Refining a minibinder against a bacterial IS200/IS605 family transposase

A site made mostly of loops offers an awkward mixture of aromatic and aliphatic side chains, charged groups and exposed backbone. A binder has to cover the greasy parts while giving any polar group it buries a partner to replace water. This was the problem facing a 67-residue, three-helix minibinder against a bacterial IS200/IS605 family transposase. All structures and outcomes here were predicted computationally, and none was tested by experiment.

Target sequence: MREPYTQLYVHLVWATWDRLPLITPKLEPRIYAAIAEKCREHKCLPIAIGGTEDHTHLLTRFHTTTAIATLVKEVKGSSSHLVTHAIMPGAFFKWQGAYGAFTIRKSEVPTVKAYIENQKQHHAENRLFPELEEVFVQDEE

Starting binder: QEKLDVMSMSPKEQEEFMNFLKDLAKQYDPEVDEDDEDAVFDVIDRFLRKRKLRSKLDEFQKRMAAQ

The two are predicted to dock like this:
Amino acid sequence: MREPYTQLYVHLVWATWDRLPLITPKLEPRIYAAIAEKCREHKCLPIAIGGTEDHTHLLTRFHTTTAIATLVKEVKGSSSHLVTHAIMPGAFFKWQGAYGAFTIRKSEVPTVKAYIENQKQHHAENRLFPELEEVFVQDEE
Amino acid sequence: QEKLDVMSMSPKEQEEFMNFLKDLAKQYDPEVDEDDEDAVFDVIDRFLRKRKLRSKLDEFQKRMAAQ
């Protein structure tokens, strides 16, 4: 099969269950490493991973044979399993089932990468790109 | 609004939290397999609106604070 020319960049965002603050500073680097490794196993190139205690952003280049839903399921599953079975056996760590996925133009990759890598500062200063924070529409009562 | 800090709980308290969630799920789907954690969370997410879930989590948090 000949190799296609592609510029397939996707920004993925997902939260911990009920946005509980489960991603501690001790867990974060291990969680991000597991996500990056899983991306590579699925022929995707992770460009940036970041977030806060209650959500994660991933900017990655996609291979044409990898479904977005499959990659998301795999990165969530691998990272949660690492926490609950290796790092802190028996601990509560659960991802929310929903996620956001946004196509990114190649020219925007450096801007989105910087946004992801500075997530904690952006949230602390309320300097957010609202569309890149959408996981699902919540009903407020 | 302060969220429940599960990661600062002891292992026993985290188990109590998971048992609380299992019991909550069974109130809405008595046939849920509580040993299947994905099924438990699917029931909670499907049947509980954000406000009702928040109220239930607040009840749990108050119980843990009283221990």

In the starting model, binder F17, M18, L21 and F41 gathered around target F92, with L21 and F41 also meeting target W17. Polar contacts reached target D18, K94 and Q96. Each mutant was made from, and compared with, the best design up to that point, called the working design. Residues below belong to the binder unless labelled as the target's.

1. The combination D23N, R49S and A65K underperformed the starting design in silico. Only R49, in a loop, had made steady contact, lying against target E141. The mutant could not be placed reliably on the target, so the cause remained unclear.

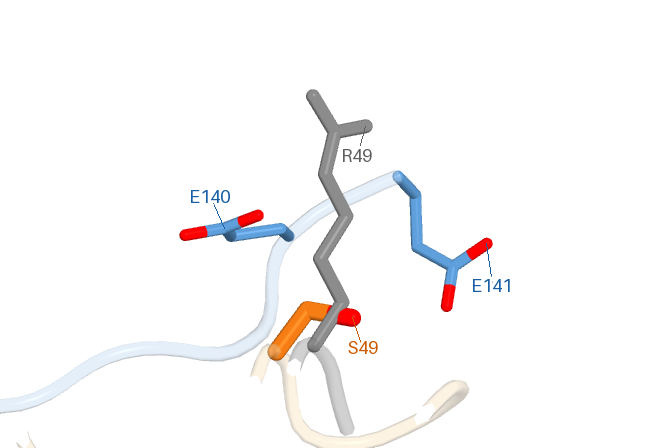
R49S near target E140 and E141, with the old side chain gray, the new one orange and target residues blue. These views use one predicted model apiece and draw its polar contacts as dashes; the text follows the consensus of the predictions, so the two can differ.

2. L57V, in helix 3, was predicted to be deleterious. Leucine had only grazed target D18, and the mutant had no dependable binding geometry. Valine's weaker preference for helices may have mattered, but the contacts did not explain the result.

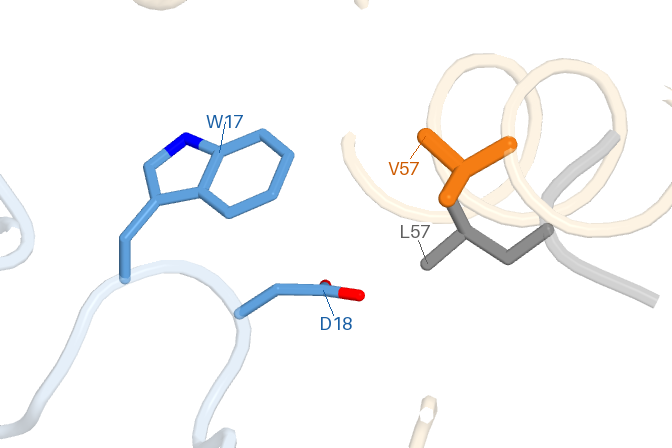
L57V beside target W17 and D18.

3. Q61Y, also in helix 3, was strongly favored by the calculation and became the working design. Glutamine had made no lasting contact, whereas tyrosine hydrogen-bonded to target D18 and rested against target D18 and L20. A ring tipped with a hydroxyl plausibly suited this junction of acidic and greasy surface. Elsewhere, K3 gained a salt bridge to target D18 and E37 one to target K94, while K3 lost its packing with target R19 and L53 with target W17.

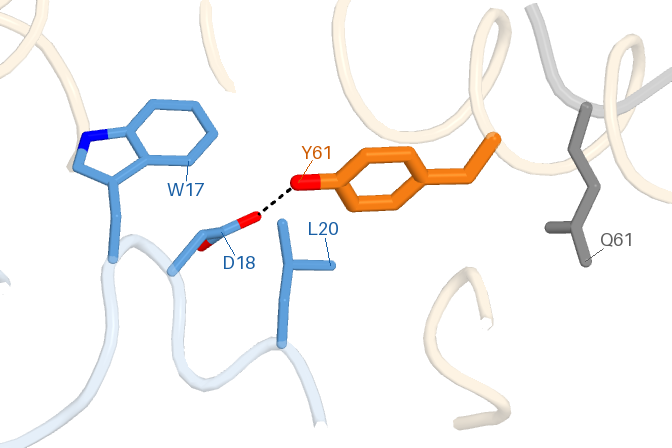
Q61Y with target W17, D18 and L20.

4. Together, L4F, L48F and R49Q were predicted to be strongly deleterious. F48 and Q49 turned marginal contacts into closer ones with target D18 and F136, respectively, while F4 lost leucine's light touch on target L20 and P21. The K3 salt bridge disappeared, as did contacts of V6 with target L22 and M7 with target T24. The gains may have come at the expense of the binder's N-terminal loop.

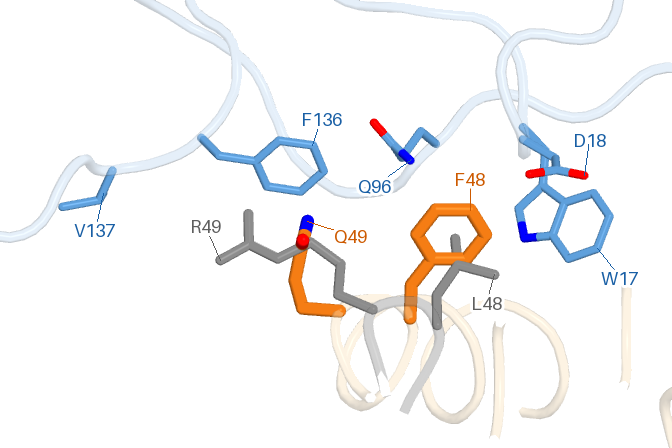
R49Q and L48F among target W17, D18, Q96, F136 and V137.

5. The helix 2 pair E37G and F41L underperformed by a wide margin in silico. E37 had formed a salt bridge with target K94, and F41 had touched target W17, F92 and K94. No trustworthy arrangement of the complex emerged, and losing either the charge or the ring could have been responsible.

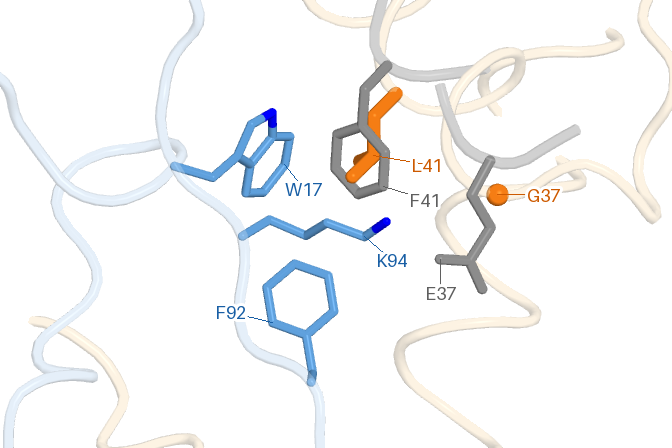
F41L and E37G with target W17, F92 and K94.

6. Q14R with F41Y was strongly disfavored by the calculation. Q14, in helix 1, had hydrogen-bonded to the backbone of target F92; arginine bonded instead to that of target G90 and A91. Y41 kept the old ring's partners and added a backbone hydrogen bond to target W17. Losses elsewhere, including the K3 salt bridge and F17's contact with target L20, may have outweighed the new bonds.

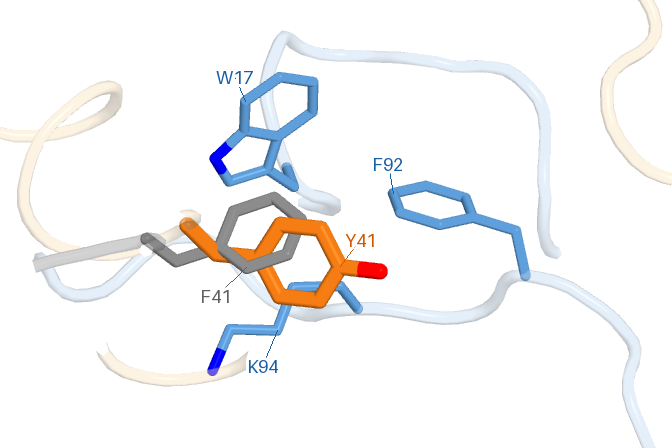
F41Y against target W17, F92 and K94.

7. L4Y, in the N-terminal loop, underperformed the working design in silico. Both side chains merely brushed target L20 and P21. The cost appeared to be indirect: Q14 lost its backbone partner, M7 its contact with target T24, and F17 its contact with target L20.

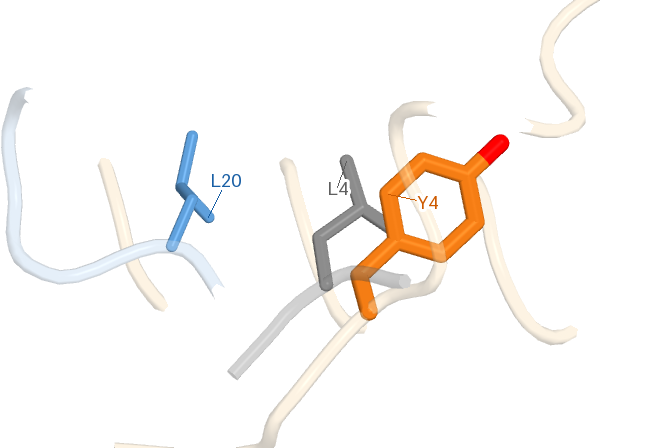
L4Y next to target L20.

8. K3A plus L21E was predicted to be highly deleterious. K3 had paired with target D18, and L21 had lain against target W17 and F92. The mutant's placement was uncertain. Putting a carboxylate between aromatic rings was probably costly, but that effect could not be separated from removing the lysine.

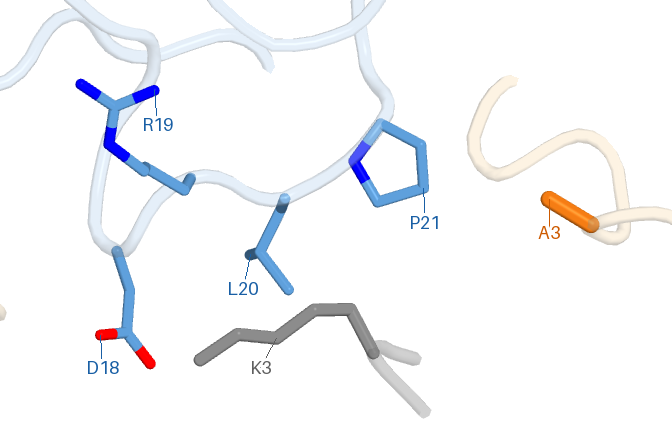
K3A, with the mutant laid onto the earlier design's pose, near target D18, R19, L20 and P21.

9. L48G, in helix 2, was disfavored by the calculation. Leucine had made only glancing contacts with target W17, D18 and Q96, and glycine kept none. Other interactions also lapsed, including L21 against target F92, suggesting that leucine helped to support the binder's shape.

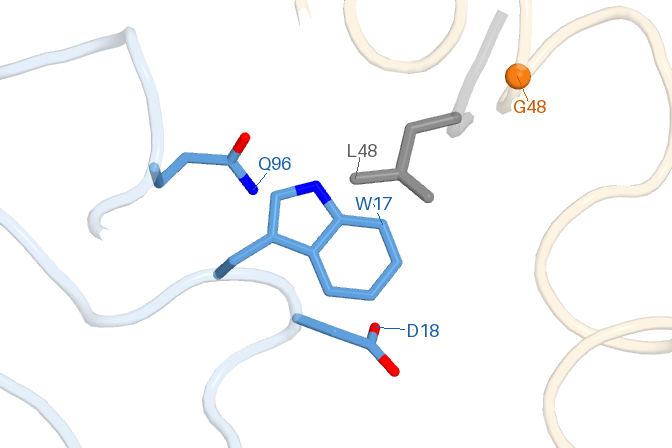
L48G with target W17, D18 and Q96.

10. I44L with S55A outperformed the working design in silico, and both mutations were carried forward. Position 44 in helix 2 lay against target W17 before and after, while position 55 had no steady contact in either form. D45 gained a hydrogen bond to the backbone of target G97. Leucine may have fitted the indole better, or both mutations may have steadied their helices; neither was tested alone.

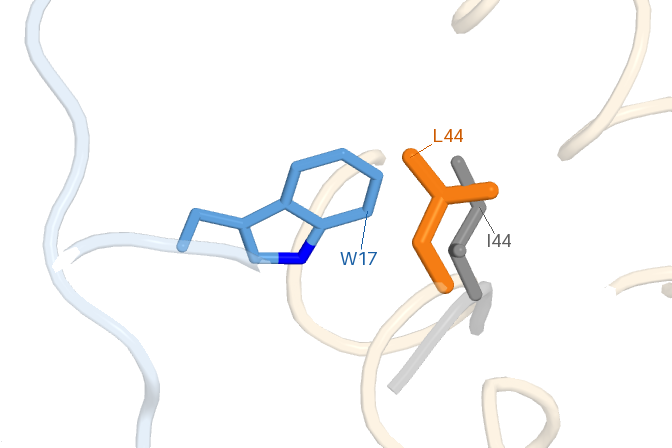
I44L beside target W17.

11. A39S and the reversion Y61Q were together predicted to be strongly deleterious. Position 39 stayed off the interface, while glutamine gave up tyrosine's hydrogen bond to target D18 and its packing with target D18 and L20. This mirrored mutant 3, making the reversion the likelier cause.

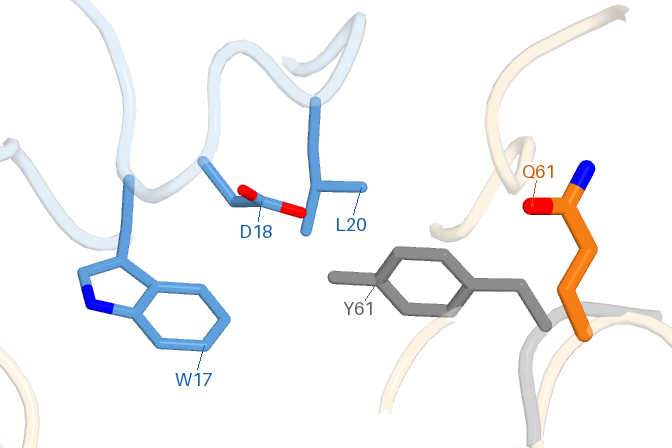
Y61Q near target W17, D18 and L20.

12. F41Y on its own underperformed in silico. Either ring contacted target W17, F92 and K94, so the contacts offered no explanation. One possibility was that the added hydroxyl shed water without gaining enough in return.

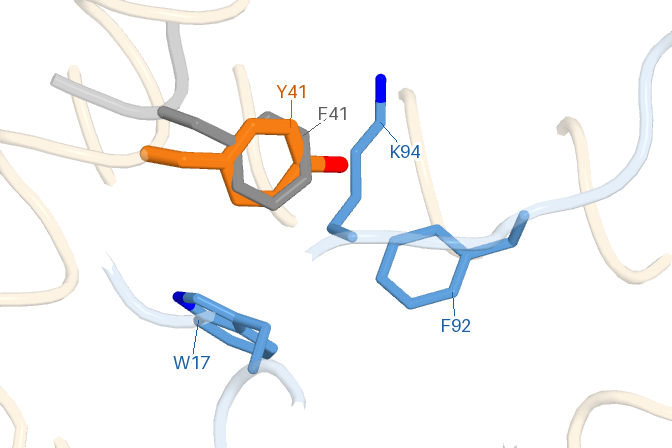
F41Y amid target W17, F92 and K94.

13. Q14E was heavily disfavored by the calculation. The hydrogen bond to the backbone of target F92 vanished, leaving glutamate only skimming target G90, A91 and F92. The two side chains are similar in size, but an amide can donate a hydrogen bond and a carboxylate cannot, so this position probably needed a donor.

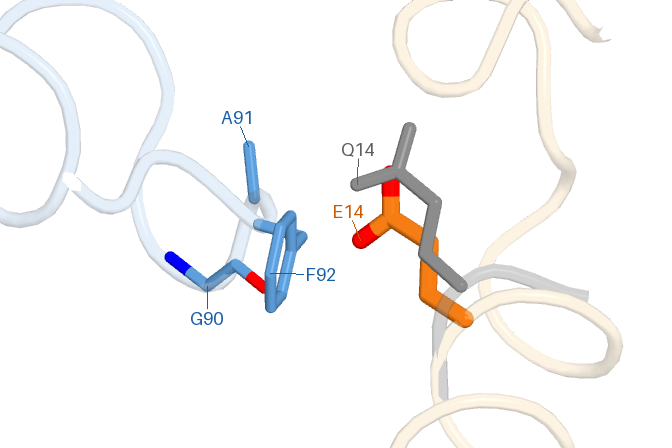
Q14E alongside target G90, A91 and F92.

14. The triple mutant F41Y, R49K and R54Q greatly underperformed in silico. Y41 retained the same neighbors, and K49 lay more firmly against target F136 than arginine had. In helix 3, R54's salt bridge to target D18 became a hydrogen bond from glutamine. Losing that charge pair may have added to the penalty already seen for F41Y.

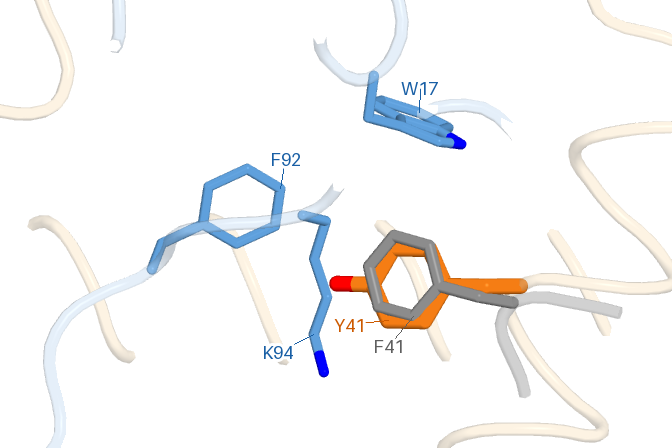
F41Y with target W17, F92 and K94 around it.

15. Q14R alone was predicted to be deleterious. Arginine leaned on target A91 but lost the bond to the backbone of target F92, and D45 lost its bond to target Q96. Since arginine is also a donor, glutamine's length and geometry seemed to matter too.

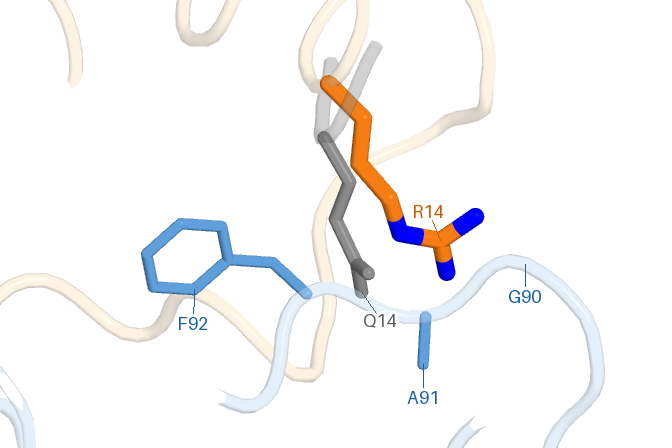
Q14R near target G90, A91 and F92.

16. Combining L4F, L21F and F41G was strongly disfavored by the calculation. F4 settled against target L20, and F21 kept leucine's contacts with target W17 and F92. G41, however, scarcely reached target W17 and K94 and lost target F92, while Q14's hydrogen bond also broke. New rings elsewhere apparently could not replace the one at position 41, although no mutation was isolated.

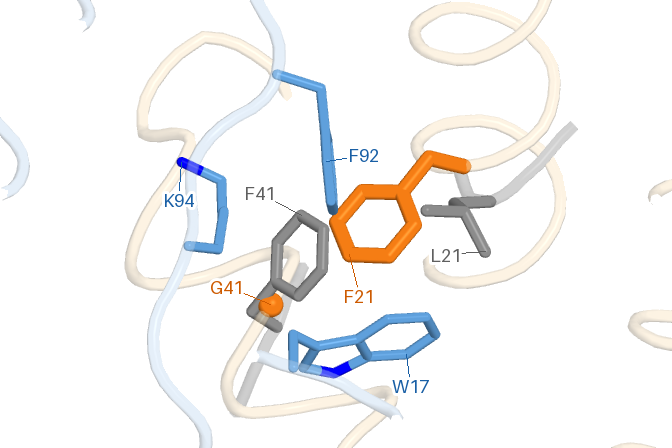
L21F and F41G with target W17, F92 and K94.

17. The set P11L, E15Q and A65M was predicted to be beneficial and became the working design. In helix 1, L11 reached target A91, where proline had made no stable contact, and K3 gained packing with target P21. Positions 15 and 65 remained off the interface. A wider hydrophobic contact was a plausible reason, but the credit belonged to the three mutations jointly.

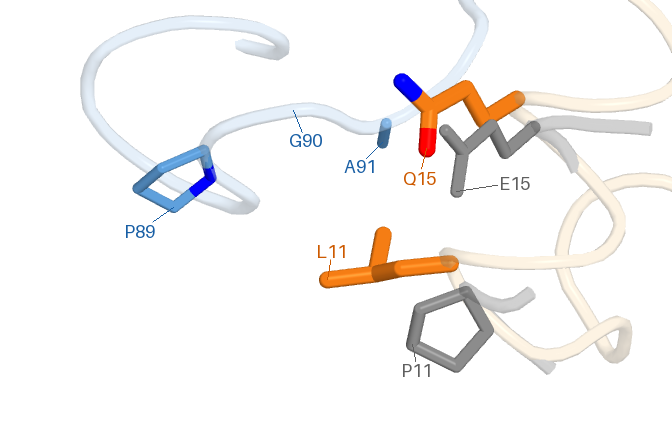
P11L and E15Q near target P89, G90 and A91.

18. A mutant carrying L11P, R49K and Y61R underperformed in silico. None of the new residues held a steady contact, so L11's packing with target A91, the salt bridge R49 had by then formed with target D139, and Y61's interactions with target D18 and L20 were all lost. A positive charge alone did not appear to secure pairing with a nearby acid.

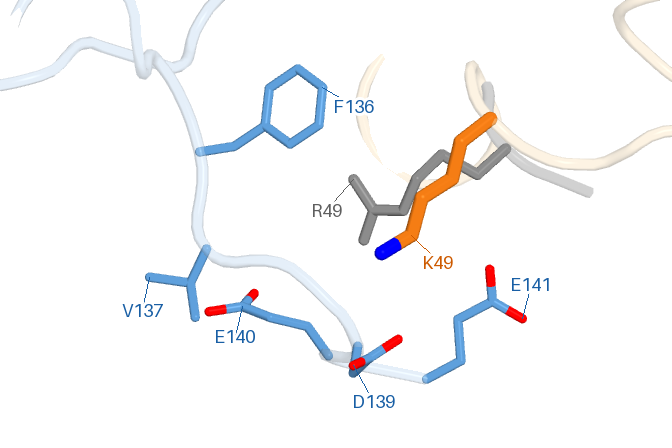
R49K with target F136, V137, D139, E140 and E141.

19. M7E with Y61Q was predicted to be strongly deleterious. Methionine had spanned target L22, T24 and M88, whereas glutamate kept only the threonine. Q61 made just faint contact with target D18 and L20, without tyrosine's hydrogen bond. A charge probably suited the greasy patch at position 7 poorly, but losing Y61 could have explained the result by itself.

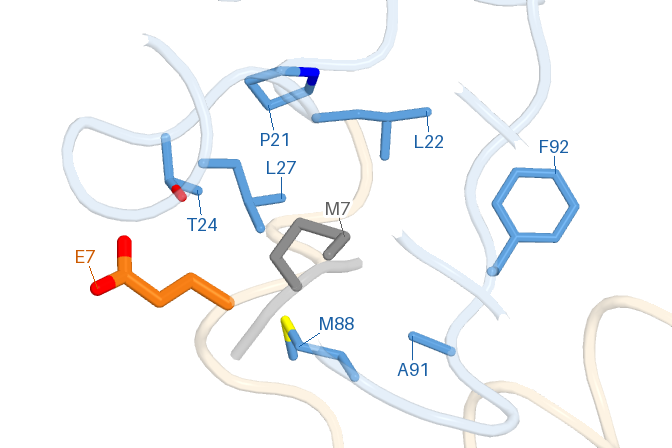
M7E among target P21, L22, T24, L27, M88, A91 and F92.

The best design overall was mutant 17, which carried P11L, E15Q, I44L, S55A, Q61Y and A65M. It far outperformed the starting design in silico, and its interface was predicted with confidence.

Final binder: QEKLDVMSMSLKEQQEFMNFLKDLAKQYDPEVDEDDEDAVFDVLDRFLRKRKLRAKLDEFYKRMMAQ

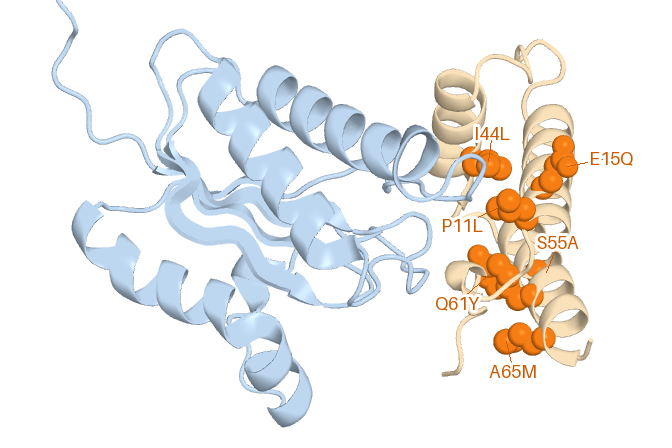
The final complex, with the target pale blue, the binder pale orange and side chains that differ from the start as orange spheres.

The predictions favored a hydrophobic face over target W17, L20 and F92, built from binder V6, F17, M18, L21, F41, L44, L48 and L57 and extended by M7 and L11. The clearest single gain came from tyrosine at position 61, which served both target D18 and L20. Single mutations also supported glutamine at 14, facing the backbone of target F92, and phenylalanine over tyrosine at 41. Around this core, D45 hydrogen-bonded to target W17, Q96 and G97, while E37, R49 and R54 paired with target K94, D139 and D18, respectively, though none of these was tested alone.

The calculation argued against a charge at position 14, glutamine at 61, an aromatic ring at 4, and trimming the leucines at 48 and 57. With less certainty, because the mutations came in groups, it also disfavored shrinking F41 and placing acids at the hydrophobic positions 7 and 21.